The starting design is an 82-residue minibinder modelled against the DNA-binding protein HU-beta from unclassified Lachnospiraceae, whose sequence here may be one domain of the protein.

Target: MDTVNKKEFAYKIAEKGGFYKKDAVKMTELFWETLLDYLSEGKKVNFYGTGHFELKTVKEKEARNPKTGEACIVPEHKKVKFYSSETLTEKIENE

Starting design: MEEFFRWVERNIRGLMPEDARFLSRMLNLARDMHRRQRDDLAAIIAAGGPGAERARREQEGRIARMENFFIDFFNFMIRSFQ

Predicted complex (target, then binder):
């Protein structure tokens, strides 16, 4: 499965929206910057009919090294998660 | 299209401050981009010459796609932030 990077995504926006390429890049960067700002503040970012992004805290947990049997600690950390809505899946399948 | 941008401006004011700030920045960009493309259209019309009709149609197509994109974008974002 091929992947699309941020530049290719912005250029597709330019094609679809009639934007000059440099303008599409500016809009893409502003959108991403704003999303990251909200998430770093601990906020959930919801997009109607699409889903939401949030920063999840994964609590510290004890685990065992499978080779030695020694207990080890996976420290508490954060992850960014996207939770898609069922509406999004239905729209993609009905294109 | 300026009437739609004014409608957006009014509806942004009812949102949470950080949401309004983001959409105000997007609205400022949208106005500037739209103005520049319309200025480019005016320049194509004023210059005339060979190929001017094709250049005009192409620029009108760009503007139409941009207007539709922003109508969809701002309606979507305002709904999402309400």
């Amino acid at each position: 499965m091929d992947t699309v990077n941020k530049k290719e995504f912005a250029y597709k926006i330019a094609e679809k929206g009639g934007f000059y390429k440099k303008d599409a890049v500016k809009m893409t960067e502003l959108f991403w910057e704003t999303l990251l700002d909200y998430l770093s503040e601990g906020k959930k970012v919801n997009f109607y009919g699409t889903g939401h992004f949030e920063l999840k805290t994964v609590k510290e947990k004890e685990a065992r090294n499978p080779k030695t049997g020694e207990a080890c600690i996976v420290p508490e950390h954060k992850k960014v998660k996207f939770y898609s809505s069922e509406t999004l899946t239905e729209k993609i399948e009905n294109e | 299209m300026e009437e739609f941008f004014r409608w957006v401006e009014r509806n942004i004011r009812g949102l949470m401050p950080e949401d309004a700030r983001f959409l105000s920045r997007m609205l400022n960009l949208a106005r500037d981009m739209h103005r520049r493309q319309r200025d480019d259209l005016a320049a194509i019309i004023a210059a005339g010459g060979p190929g001017a009709e094709r250049a005009r149609r192409e620029q009108e197509g760009r503007i139409a796609r941009m207007e539709n994109f922003f109508i969809d974008f701002f309606n979507f974002m305002i709904r999402s932030f309400q």

The binder lays its second and third helices against the target. Helix 2 runs from target Tyr38, past Leu30 and Met27, to the loop holding target Gly18, Phe19 and Tyr20. Helix 3 returns from that loop to target Phe47 and Tyr48. Every structure and outcome here is computed rather than measured, with each sequence change judged by how a predicted interface responds. Edits always refer to the binder and are made on the running best.

Is the E18S+F76M variant predicted to bind the target worse?

Result: Yes, worse, so the starting design stays. Binder Glu18, on helix 2, forms a salt bridge with target Lys43, which serine reduces to a hydrogen bond. On helix 3, Phe76 rests against target Phe47, while methionine finds no lasting partner. Either loss could be responsible.

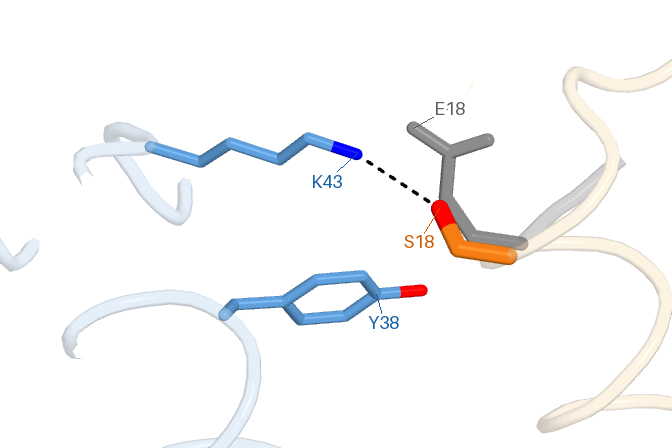
E18S beside target Tyr38 and Lys43, with the old side chain gray, the new one orange and target residues blue. Only one of the repeated predictions is pictured each time, with dashes for its possible hydrogen bonds; the text counts only contacts that most of the models share.

How does D19R+F70A stack up against the running best on predicted binding?

Result: Far behind it. Binder Asp19 hydrogen-bonds to target Tyr38, and binder Phe70 covers target Phe19 and Met27. The variant cannot be placed reliably, so its contacts are unknown, though reversing a charge and removing a hydrophobic ring are both plausible costs.

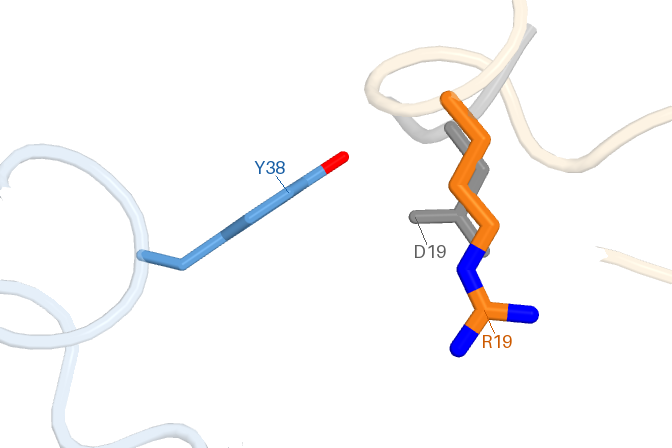
D19R with target Tyr38.

Is M66Q+F69W+R79L expected to be beneficial, detrimental or neutral?

Result: Beneficial, and it becomes the running best. All three edits lie on helix 3. Trp69 keeps phenylalanine's contacts with target Ile13, Gly17 and Phe19 and also reaches Met27, which binder Phe70 releases. Gln66 retains the backbone hydrogen bond to target Gly17, and Leu79 meets target Tyr48 as arginine did. The larger ring may fill the hydrophobic patch better, but the three edits share the credit.

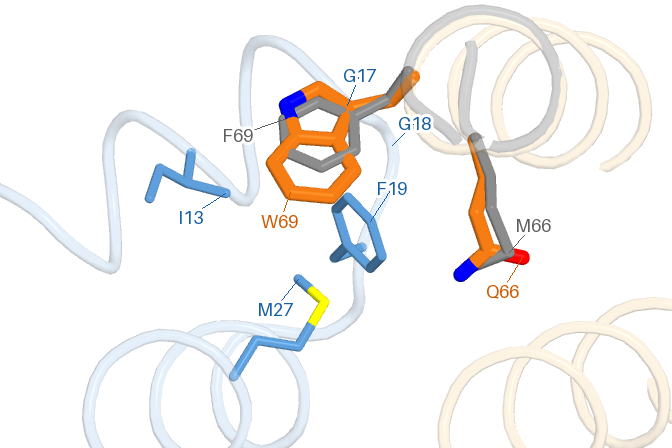
F69W and M66Q with target Ile13, Gly17, Gly18, Phe19 and Met27.

Should we expect M26Q+Q37M to bind worse?

Result: Yes, far worse. These helix 2 edits trade polarity in opposite directions. Binder Met26 lies against target Met27 and Leu30, and the polar glutamine keeps only Leu30. Met37 touches target Phe19 and Tyr20 but cannot make Gln37's hydrogen bond to the backbone of target Gly18. Each side chain seems less suited to its surroundings.

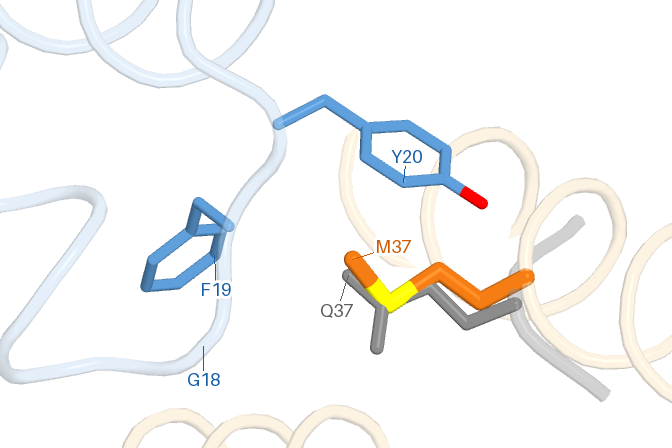
Q37M with target Gly18, Phe19 and Tyr20.

Where does M33L+F76H stand against the running best in the prediction?

Result: Behind it. Binder Leu33 touches the same target residues as methionine: Phe19, Asp23 and Met27. His76 gains a hydrogen bond to the backbone of target Tyr48 but gives up phenylalanine's packing against that residue and Phe47. A smaller, more polar ring is probably a poor cover for this aromatic surface.

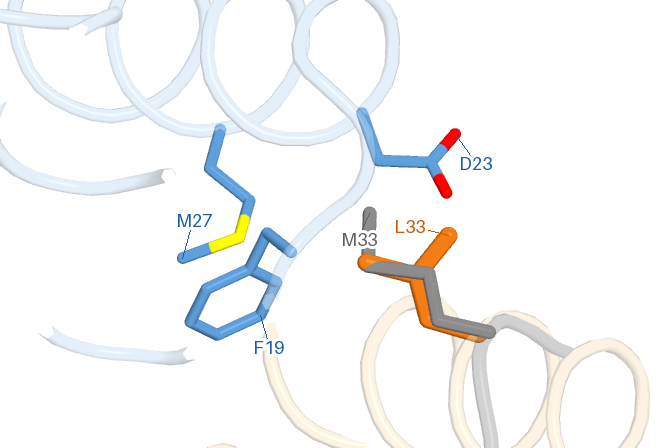
M33L with target Phe19, Asp23 and Met27.

Which label fits the predicted effect of Q66K+M77S+S80L: beneficial, detrimental or neutral?

Result: Strongly detrimental. Binder Lys66 preserves glutamine's contacts, so suspicion falls on the end of helix 3. Ser77 loses methionine's hold on target Phe31 and Phe47. Leu80 loses both of serine's interactions, the contact with target Phe47 and the hydrogen bond to the Tyr48 backbone.

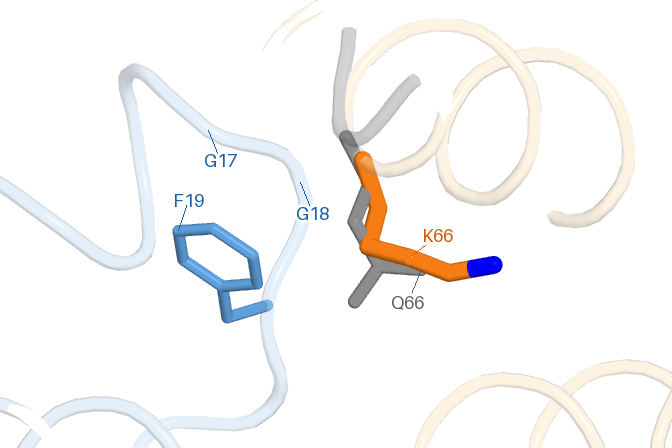
Q66K with target Gly17, Gly18 and Phe19.

Is R36F+F76S going to bind worse in the model?

Result: Yes, by a wide margin. Binder Arg36, on helix 2, pairs with target Asp23, a salt bridge that phenylalanine cannot form. Ser76 is presumably too short to reach target Phe47 and Tyr48. Neither new side chain makes a persistent contact, so two separate parts of the interface thin out together.

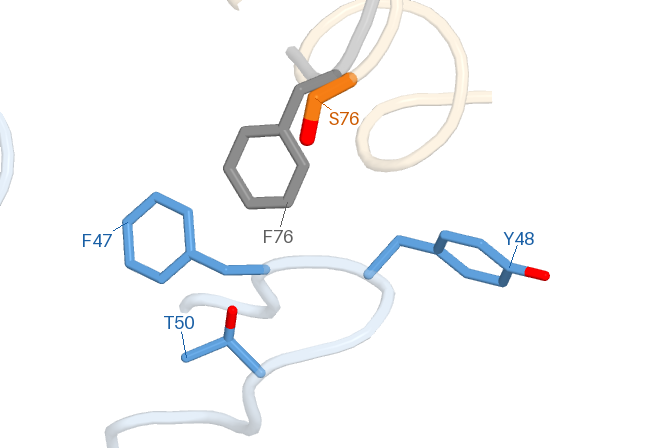
F76S with target Phe47, Tyr48 and Thr50.

How does F22S+F76W compare with the running best on computed binding?

Result: Ahead of it, and both edits carry forward. Binder Trp76 spans target Phe31, Phe47 and Tyr48 and hydrogen-bonds to the Tyr48 backbone, combining a broad ring with a donor group. On helix 2, Ser22 gives up phenylalanine's contacts with target Leu30, Phe31 and Thr34 for a hydrogen bond to Tyr38. Binder Met26 picks up target Phe31 and Thr34 while leaving Met27, which may compensate for the missing ring.

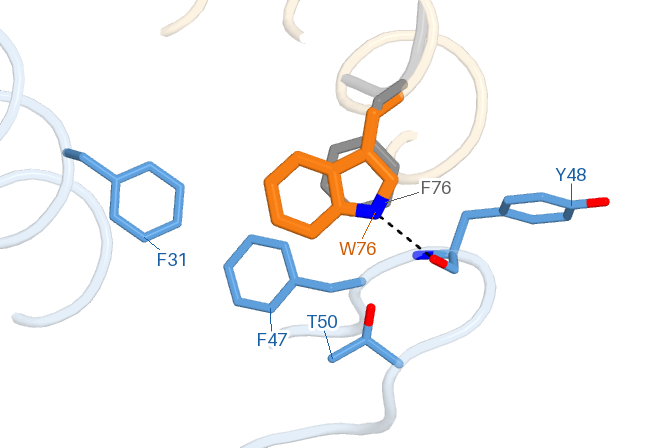
F76W with target Phe31, Phe47, Tyr48 and Thr50.

Would the prediction class Q37F+R65K as beneficial, detrimental or neutral?

Result: Detrimental. On helix 3, Lys65 reproduces arginine's contacts with target Glu15, Gly17 and Gly18. Binder Phe37 lies along target Gly18, Phe19 and Tyr20 but forfeits the hydrogen bond to the Gly18 backbone, and binder Gln59 loses its bond to target Tyr20. As with methionine at 37, added packing may not repay the lost hydrogen bonding.

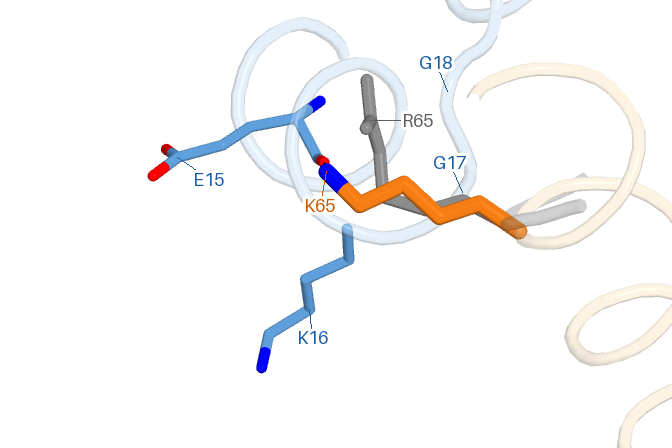
R65K with target Glu15, Lys16, Gly17 and Gly18.

Does modelled binding get worse with W76Y+S80Y?

Result: Yes, much worse. Binder Tyr76 only grazes target Tyr48, where tryptophan engages three aromatic residues, and Tyr80 makes no lasting contact. Both hydrogen bonds to the target Tyr48 backbone disappear. Since phenylalanine packs well at 76, the bulky replacement at 80 may be crowding this corner.

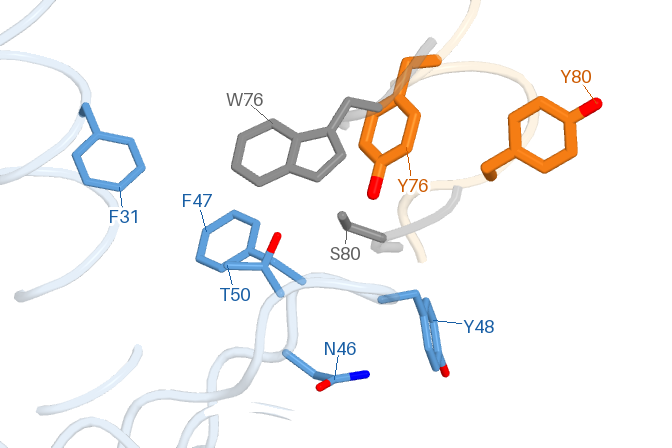
W76Y and S80Y with target Phe31, Asn46, Phe47, Tyr48 and Thr50.

How is L29F+A30V predicted to fare against the running best?

Result: Far behind it. In the middle of helix 2, Leu29 touches target Lys26, Met27 and Leu30, and phenylalanine keeps only Lys26 and Met27. Binder Val30 loses alanine's faint contact with target Met27. Binder Arg25 and Met26 also leave target Leu30, suggesting that the extra bulk disturbs how the helix sits.

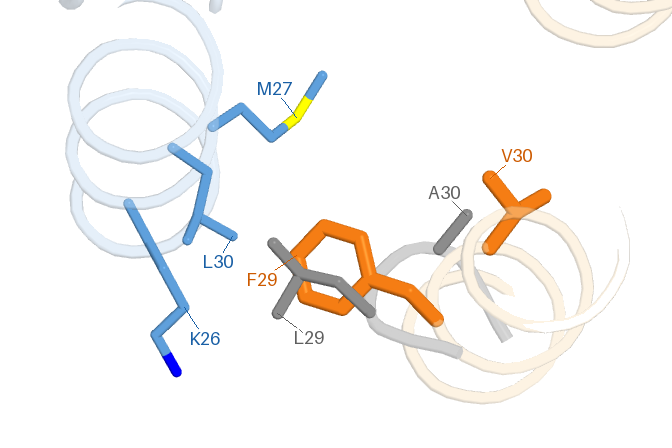
L29F and A30V with target Lys26, Met27 and Leu30.

Choose one label for the predicted effect of L15M+D19N: beneficial, detrimental or neutral.

Result: Beneficial, making this the running best. Binder position 15, in a loop, has no regular target contact before or after, and Asn19 hydrogen-bonds to target Tyr38 as aspartate did. Binder Met77 and Phe81 gain contacts with target Phe47 some distance away, but the edited residues' own contacts do not explain the improvement.

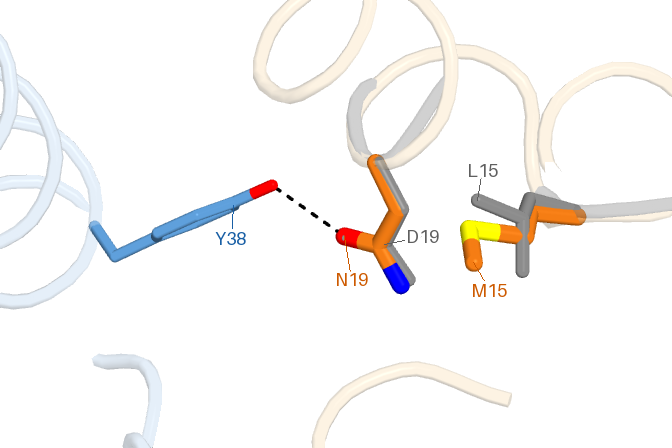
D19N and L15M with target Tyr38.

Is R62N+F81T expected to bind worse?

Result: Yes, far worse. Both edits shrink helix 3 side chains. Arg62 stretches across target Gly18 and Tyr20, whereas asparagine reaches only Gly18. Binder Phe81 sits among target Tyr38, Val45 and Phe47, and threonine holds none of them. The helix probably loses support at both ends of its binding face.

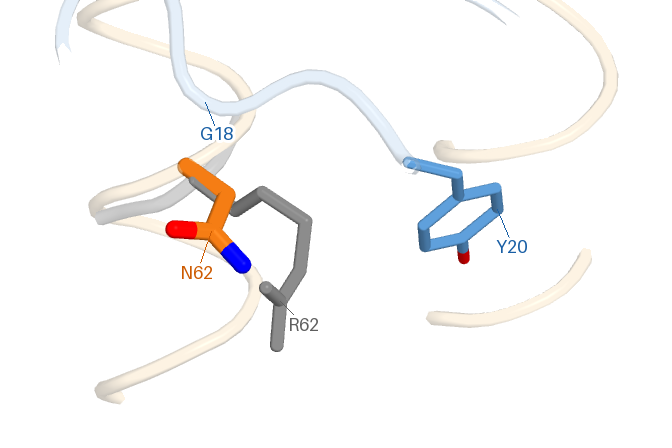
R62N with target Gly18 and Tyr20.

How does R65P+Q66E measure up to the running best in the model?

Result: Far behind it, with no trustworthy placement on the target. In the running best, Arg65 lies against target Gly17 and Gly18, and Gln66 makes a backbone hydrogen bond with Gly17. Proline could distort helix 3 just where it meets the target, though the new charge at 66 may also contribute.

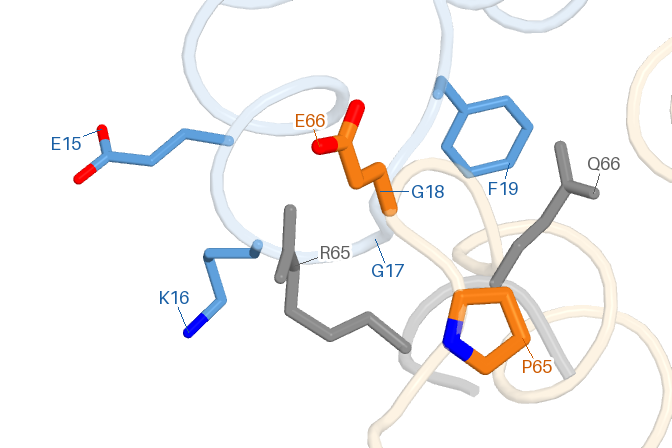
R65P and Q66E, laid onto the earlier design's pose, with target Glu15, Lys16, Gly17, Gly18 and Phe19.

Is the computed effect of E18R+W76E beneficial, detrimental or neutral?

Result: Strongly detrimental. Binder Arg18 exchanges a salt bridge with target Lys43 for one with Glu41, removing a like-charge pairing as it does so. Binder Glu76, however, only brushes target Phe47 and Tyr48, losing Phe31 and the backbone hydrogen bond. Putting a charge against this aromatic patch is the likelier cause.

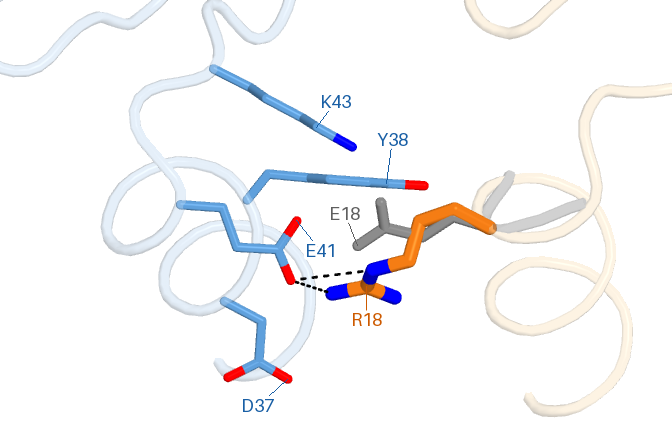
E18R with target Asp37, Tyr38, Glu41 and Lys43.

Will N19H+R25P bind worse, according to the prediction?

Result: Yes, worse. Binder His19 keeps the hydrogen bond to target Tyr38 and adds packing against it. Pro25 still touches target Leu30 but lacks arginine's salt bridge to Glu33, and binder Glu18 loses its hold on target Tyr38 and Lys43. Proline may be unsettling the start of helix 2.

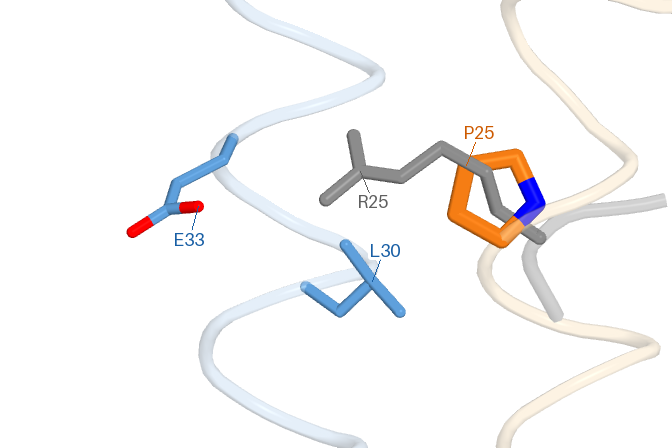
R25P with target Leu30 and Glu33.

How does W69Y+F73Q stack up against the running best on expected binding?

Result: Far behind it. Binder Tyr69 retains target Phe19 and Met27 but misses Ile13 and Gly17. One helical turn along, Gln73 loses phenylalanine's contact with target Phe31, which binder Met26 also leaves. The hydrophobic centre of the interface appears less well filled.

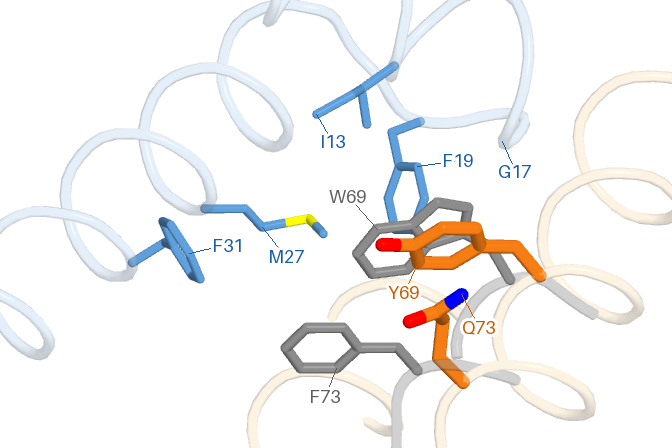
W69Y and F73Q with target Ile13, Gly17, Phe19, Met27 and Phe31.

The overall best design carries M66Q+F69W+R79L, F22S+F76W and L15M+D19N. It is predicted to bind far better than the start, with a confidently modelled interface.

Final design: MEEFFRWVERNIRGMMPENARSLSRMLNLARDMHRRQRDDLAAIIAAGGPGAERARREQEGRIARQENWFIDFFNWMILSFQ

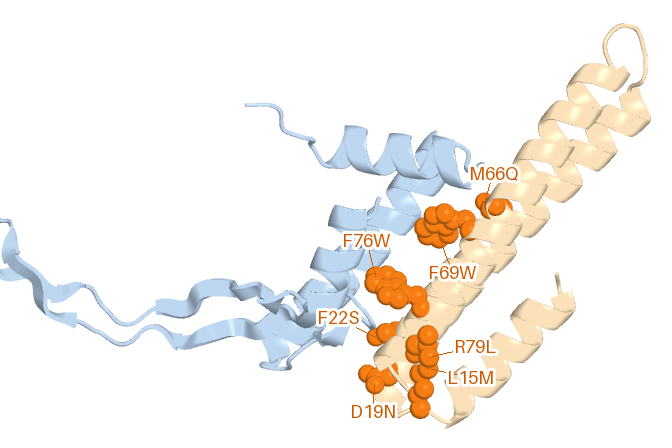
The final complex, with the target pale blue, the binder pale orange and side chains that differ from the start as orange spheres.

What does this target want from a binder? Because the edits came in groups, each single-position preference is an inference. The predictions favor large hydrophobic side chains along helix 3: Trp69 against target Ile13, Phe19 and Met27, and Phe73, Trp76, Met77 and Phe81 over the surface around target Phe31 and Phe47. On helix 2, they favor flexible nonpolar residues, with Met26, Leu29 and Met33 following the target's helix.

Around that core, they favor polar partners. Binder Gln37 bonds to the backbone of target Gly18, Trp76 and the small Ser80 to the backbone of target Tyr48, and Asn19 and Ser22 to target Tyr38. Binder Glu18, Arg25 and Arg36 pair with target Lys43, Glu33 and Asp23 respectively, while the long binder Arg62 reaches target Tyr20.

The predictions argue against small or charged residues facing the aromatic patch, extra bulk at binder positions 29, 30 and 80, purely hydrophobic replacements for Gln37, and proline in either binding helix.